# Nanobody design against an F420-dependent NADP oxidoreductase

The target was the coenzyme F420-dependent NADP oxidoreductase from Actinomycetes.

Target sequence, possibly one domain of the protein: MVVDATNPINETYSDLAITGTSGAEAVQQAVGAVPVVKAFNTVFASRYAAPTENGQPLQLLLAGDDADARARVAELATSLGFAPLDAGGLRLARSLEEIAFLNITLNATKGWAWQSAFQLVGPTA

Starting nanobody, numbered sequentially rather than by an antibody scheme: QVQLVESGGGSVQAGGSLRLSCAASGSTSSLFTMGWFRQAPGKEREGVAALRAYDGATYYADSVKGRFTVSLDNAKNTVYLQMNSLKPEDTALYYCAATKGMVGVRDFFKNAEYWGQGTQVTVSA

Co-folded model of the target and the binder:
Amino acid sequence: MVVDATNPINETYSDLAITGTSGAEAVQQAVGAVPVVKAFNTVFASRYAAPTENGQPLQLLLAGDDADARARVAELATSLGFAPLDAGGLRLARSLEEIAFLNITLNATKGWAWQSAFQLVGPTA
Amino acid sequence: QVQLVESGGGSVQAGGSLRLSCAASGSTSSLFTMGWFRQAPGKEREGVAALRAYDGATYYADSVKGRFTVSLDNAKNTVYLQMNSLKPEDTALYYCAATKGMVGVRDFFKNAEYWGQGTQVTVSA
């Protein structure tokens, strides 16, 4: 399987590099039958050593069309200390790429220190 | 205002190693890209290595790839350049540089905003 953790942003950082689809869907088309999971792109590098906030694990959003591949990535995310949040099909990779782009843009324009993370606040169970 | 102070330069024999440090101070929270340039006597200043803050992605000039490693300690606001297998051709004044502008790595090497004073590296045959 392929895990796509990238954020495909254009050269001027004004938009995503691909509109109407996603970088992860393009990777899936390129690799054919190999399952692609979009994951790890929404969390800044600075948070991986201690992925918690106020005693709660940071959520790690993931998407892919192969359910077994998503489950394996969720296990990996849990083992690293994240709370995996399975968004479902790879169609949602566009949303994961946009969430990351928003977080990057907010840090760059607001002068923040690359520590912020989006968290879906419940009820979610 | 961002201030960059390099250290760790010196003289070493060919095949040796040095680690350069660049401490950033002031309004450093939104630095987008940090990196290293060098200028050998009689030559134009050239980009050596760059690191993107939000995901830790790196870029290296071909002449140093596989020998040099750039890294960032977010807690200390310090960027490092580990230089291994040094050659006489690496002799130069090494500058730390940074930008808050959201630009790609090539544009960073053309558009860096903040500069250190430089630290000398001399590699003898």

Every structure and binding effect described here was predicted by computation, not measured.

1. Phe32Val, in CDR1 of the nanobody, was predicted to be damaging relative to the starting design, which remained the baseline. The phenylalanine ring had rested against Tyr13 and Trp114, aromatic residues from two target loops. With valine, the model could not place the binder confidently. A short, β-branched side chain probably could not span the space between those rings.

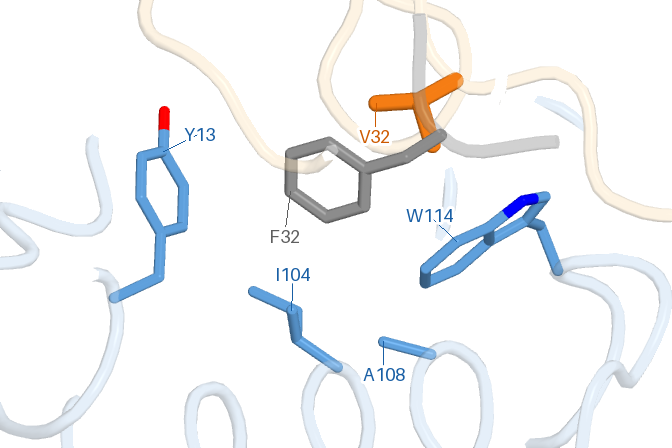
Phe32Val, with the old side chain in gray, the new one in orange, and target residues Tyr13, Ile104, Ala108 and Trp114 in blue. The close-ups each come from a single predicted structure, whose polar contacts are dashed; some don't hold up in repeat predictions, and the text doesn't count them.

2. Tyr54Phe, in CDR2, reduced predicted binding and was not kept. The tyrosine had packed against target Phe44, Ile104 and Trp114, while its backbone hydrogen-bonded to that of target Ala45. The variant gave no reliable pose. Since phenylalanine lacks only the hydroxyl, that group appeared to matter even in these largely hydrophobic surroundings.

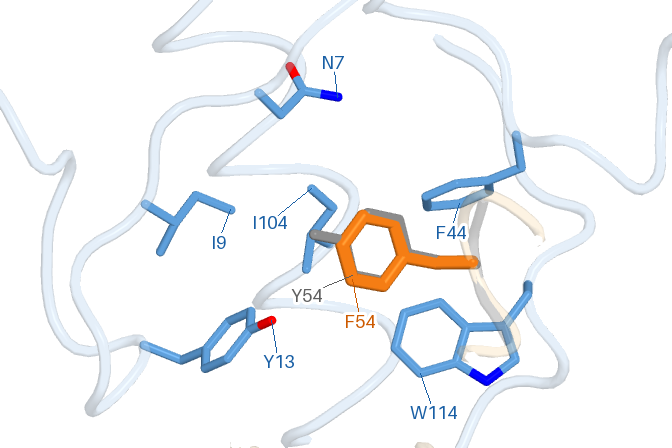
Tyr54Phe among target residues including Tyr13, Phe44, Ile104 and Trp114.

3. With Ser30Asp in CDR1, the nanobody was less likely to bind, by the model, and the baseline stood. The serine had lain against Gly111 in a target loop, whereas the aspartate variant had no dependable placement. One plausible cost was bringing a carboxylate close to the loop's backbone carbonyls.

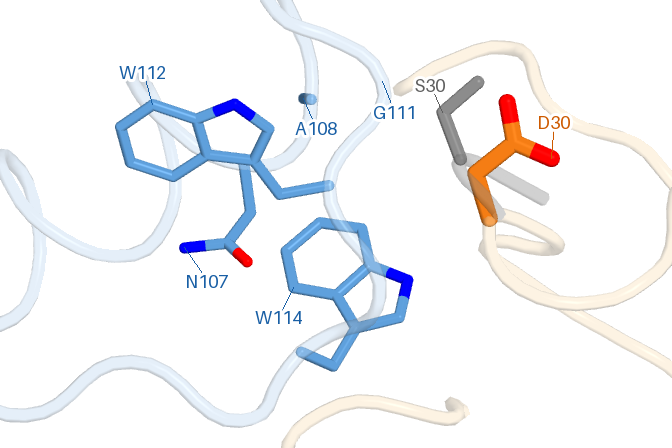
Ser30Asp beside target Asn107, Ala108, Gly111, Trp112 and Trp114.

4. Asp55Ser, in CDR2, was inferior by the score and was dropped. The aspartate had only grazed target Ala45, yet without it the binder's position became uncertain. So slight a contact did not explain the loss; the carboxylate may instead have helped to shape CDR2 itself.

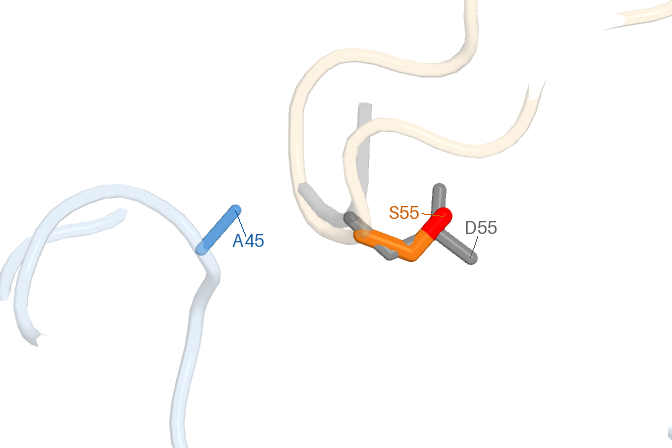
Asp55Ser next to target Ala45.

5. Val103Ile, in CDR3, was predicted to be advantageous and entered the baseline. Isoleucine, like valine before it, merely brushed target Tyr13. The new contact appeared elsewhere, as binder Tyr54 now packed against that same tyrosine. The extra carbon may have acted indirectly, adjusting how the binder's loops settled around the ring.

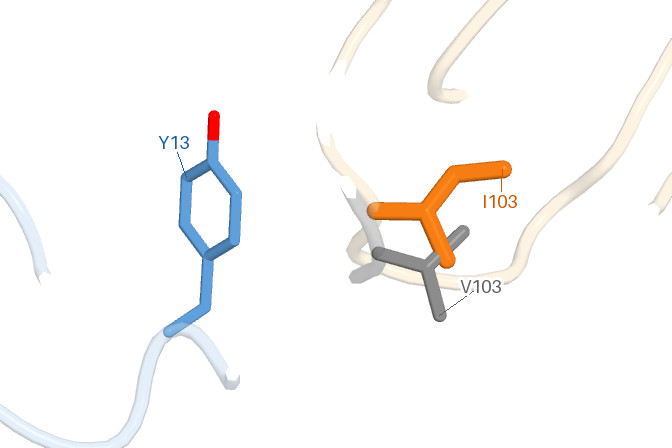
Val103Ile near target Tyr13.

6. Phe32Ile, in CDR1, sharply reduced predicted binding, so phenylalanine stayed. Its packing against target Tyr13 and Trp114 gave way to a complex that could not be modelled with confidence. As with valine in round 1, hydrophobicity alone was insufficient, and a side chain branching next to the backbone seemed the likely problem.

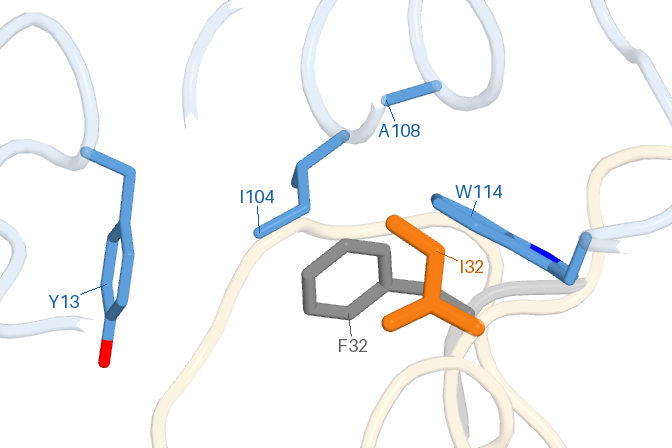
Phe32Ile with target Tyr13, Ile104, Ala108 and Trp114.

7. Ser29Phe and Ser30Phe in CDR1 were combined with Tyr54Trp in CDR2, and the variant was predicted to bind much more weakly. In the baseline, binder Ser29 hydrogen-bonded to the backbone of target Gly111 and touched target Ala113, while binder Ser30 lay against the same glycine. Binder Tyr54 by now hydrogen-bonded to target Tyr13 as well as making its earlier contacts. No convincing pose emerged with the three larger aromatics. Crowding was a reasonable guess, but no single mutation could be blamed, and all were discarded.

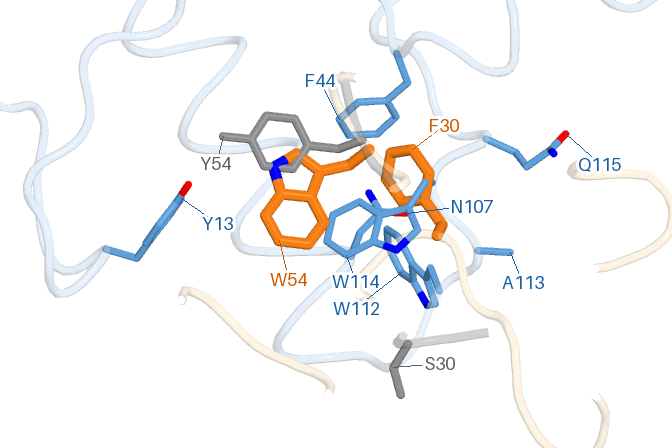
Tyr54Trp and Ser30Phe, laid onto the earlier design's pose, with target residues including Tyr13, Phe44, Trp112 and Trp114.

8. Ser30His, in CDR1, left predicted binding essentially unchanged and was not adopted. Histidine packed against target Gly111 just as serine had. Binder Ser29 lost its hydrogen bond to that glycine, while binder Gly104 gained a backbone-to-backbone bond with target Glu11, perhaps in compensation. Position 30 could therefore hold a ring, suggesting that aspartate's difficulty in round 3 was charge more than size.

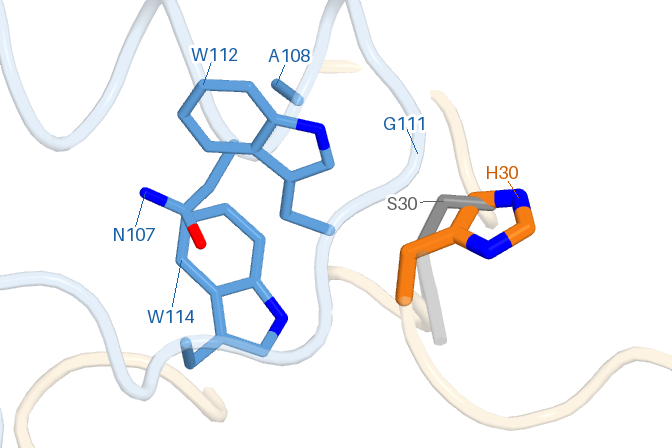
Ser30His beside target Asn107, Ala108, Gly111, Trp112 and Trp114.

9. Asp55Asn, in CDR2, was predicted to be severely damaging, and the baseline was retained. The aspartate again had only a glancing contact with target Ala45, and the variant could not be placed reliably. Asparagine preserves aspartate's approximate shape but removes its charge, which strengthened the case for a role of the carboxylate that the interface contacts did not reveal.

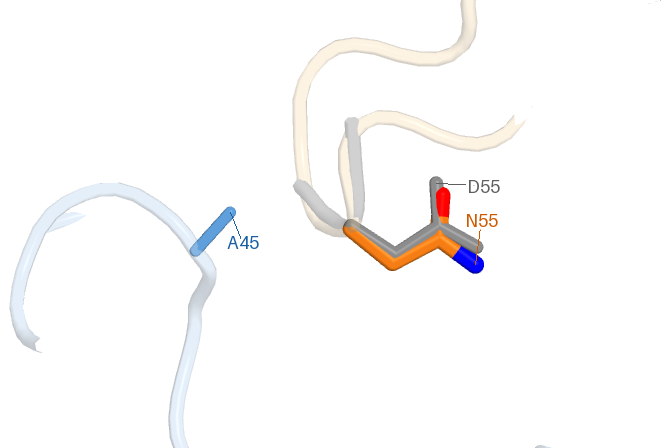
Asp55Asn next to target Ala45.

10. With Asp107Leu in CDR3, the nanobody was predicted to bind much more tightly and became the new baseline. The aspartate had made no consistent contact with the target, whereas leucine packed against target Glu11. This probably removed repulsion between two acids and gave the glutamate's methylene groups a nonpolar partner. Packing also spread along a target helix, with binder Phe32 reaching its Ile104 and Ala108, and binder Met102 its Thr105. The gain came despite the loss of the hydrogen bond from binder Ser29 to target Gly111.

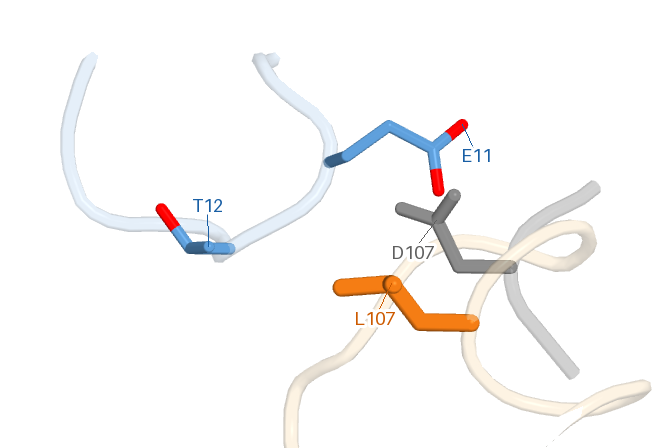
Asp107Leu, with the old binder laid onto the new pose, beside target Glu11 and Thr12.

11. Arg52Tyr, in CDR2, was far inferior by the score and was set aside. Arginine had hydrogen-bonded to target Tyr13, but the incoming tyrosine only packed against it. Binder Ser29 recovered its bond to the backbone of target Gly111 without rescuing the variant. Ring packing was apparently a poor substitute for the polar contact made by arginine's long, flexible side chain.

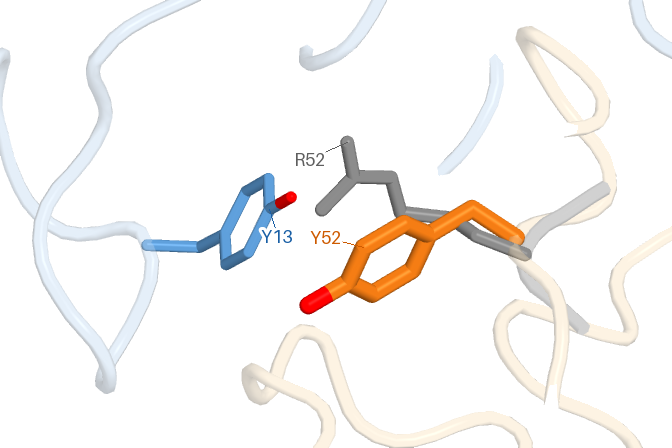
Arg52Tyr with target Tyr13.

12. Ala53Ile and Gly56Tyr in CDR2, together with Arg106Lys in CDR3, improved predicted binding, and all three were carried forward. Isoleucine kept alanine's contact with target Trp114 while offering more hydrophobic surface. Tyrosine packed against target Ala45, a helix residue that glycine had scarcely reached. Lysine, like arginine, lay against target Glu11 with a complementary charge, and its backbone now hydrogen-bonded to that residue. Each change was plausibly helpful, but this round could not separate their contributions.

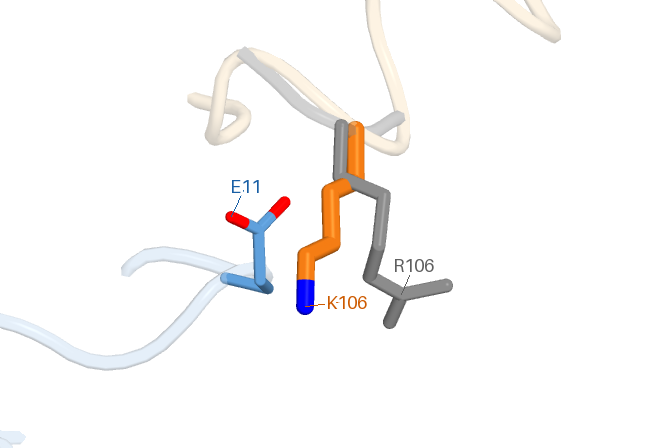
Arg106Lys beside target Glu11.

13. Asp55Phe, in CDR2, made the nanobody far less likely to bind, by the model, and was rejected. In place of aspartate's marginal contact with target Ala45, there was no trustworthy pose to inspect. A small alcohol, an amide and an aromatic ring had now all scored worse here, and their simplest common feature was the missing carboxylate.

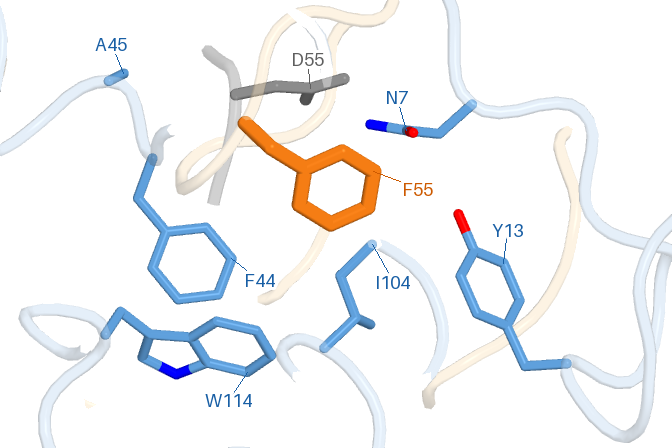
Asp55Phe with target residues including Tyr13, Phe44, Ala45 and Trp114.

14. Phe32Leu in CDR1, with Ile53Leu and Tyr56Leu in CDR2, was predicted to be tolerated, without a gain that would change the baseline. Binder Leu32 still packed against target Tyr13 and Trp114 but no longer reached target Ile104 and Ala108. Binder Leu53 lacked isoleucine's steady contact with target Trp114, while binder Leu56 held on to target Ala45. Leucine branches one carbon farther out than valine or isoleucine, which might explain its acceptance at position 32, although the three mutations could have offset one another.

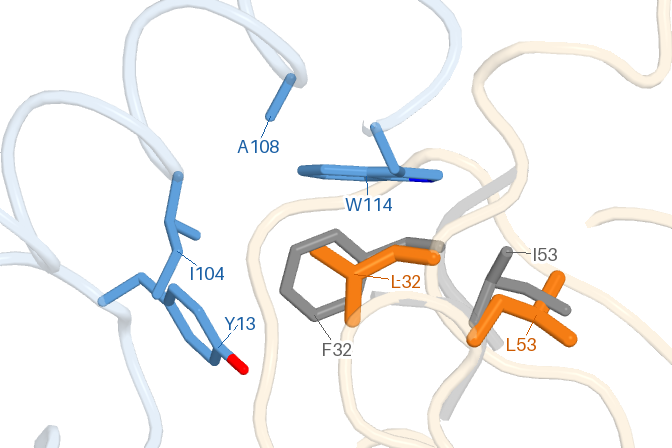
Phe32Leu and Ile53Leu with target Tyr13, Ile104, Ala108 and Trp114.

15. Lys106Arg restored the original CDR3 residue, and predicted binding was about the same, so lysine stayed. Arginine still packed against target Glu11, although the backbones of binder residues 106 and 107 both lost their hydrogen bonds to it. Either long, basic side chain seemed to serve. By inference, the gain in round 12 came mainly from one or both of the CDR2 mutations.

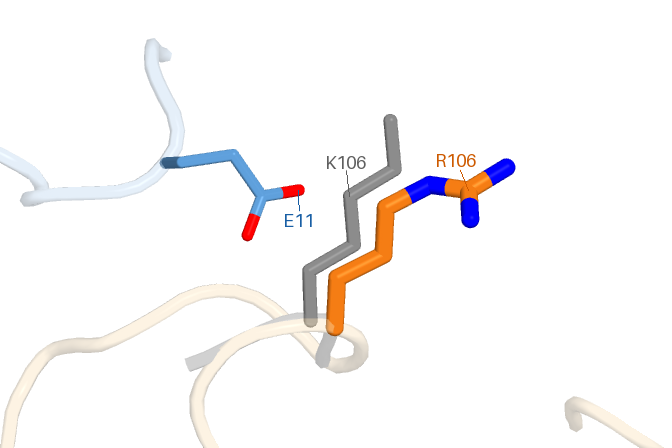
Lys106Arg beside target Glu11.

16. Phe32Trp, in CDR1, greatly reduced predicted binding and was not kept. Tryptophan retained phenylalanine's contacts with target Tyr13, Ile104 and Trp114 but lost the one with Ala108. Elsewhere, binder Tyr54 lost its hydrogen bond to target Tyr13, and target Glu11 lost both the packing of binder Lys106 and the backbone bond from binder Leu107. The larger indole probably shifted the binder enough to disturb the other two CDRs.

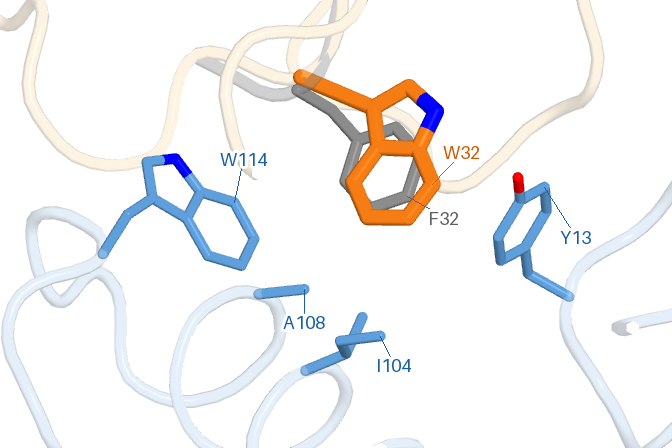
Phe32Trp among target Tyr13, Ile104, Ala108 and Trp114.

The best design was the baseline established in round 12, carrying Ala53Ile, Gly56Tyr, Val103Ile, Arg106Lys and Asp107Leu. It was far superior to the starting nanobody by the score, and its interface was modelled with confidence.

Final sequence: QVQLVESGGGSVQAGGSLRLSCAASGSTSSLFTMGWFRQAPGKEREGVAALRIYDYATYYADSVKGRFTVSLDNAKNTVYLQMNSLKPEDTALYYCAATKGMIGVKLFFKNAEYWGQGTQVTVSA

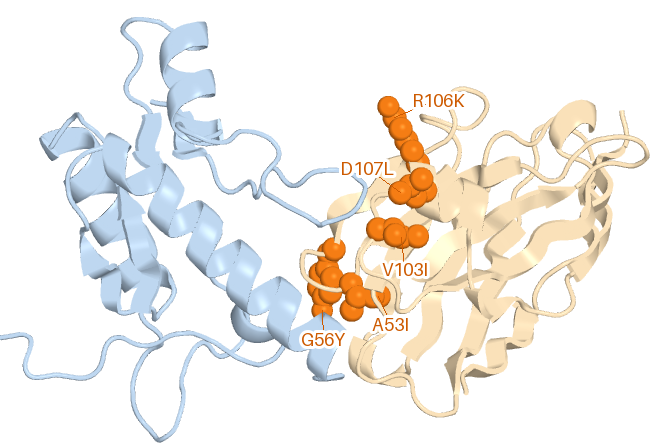
The whole final complex, with the target in pale blue, the binder in pale orange and the side chains that differ from the start as orange spheres.

Overall, the predictions favored a binder fitted closely around target Tyr13 and Trp114 and the helix bearing target Ile104, Thr105 and Ala108. Binder Phe32 and Tyr54 each touched both aromatic residues and the helix. Position 32 suited phenylalanine, with leucine tolerated in one combination, while position 54 favored tyrosine with its hydroxyl and position 52 a hydrogen-bonding arginine. Binder Met102 added packing, and the backbone of binder Leu31 bonded to target Trp114, though neither position was varied.

Around this core, the largest predicted gain came from placing leucine instead of an acid at binder position 107, against target Glu11 and, in the final design, Thr12. The model also favored isoleucine at binder position 103 and more side-chain bulk at 53, 56 or both, and it accepted lysine or arginine at 106. It disfavored β-branched residues or tryptophan at 32, aspartate at 30, tyrosine at 52, and large aromatics introduced together at 29, 30 and 54. It also favored keeping binder Asp55, where every replacement tried reduced predicted binding even though the residue hardly met the target.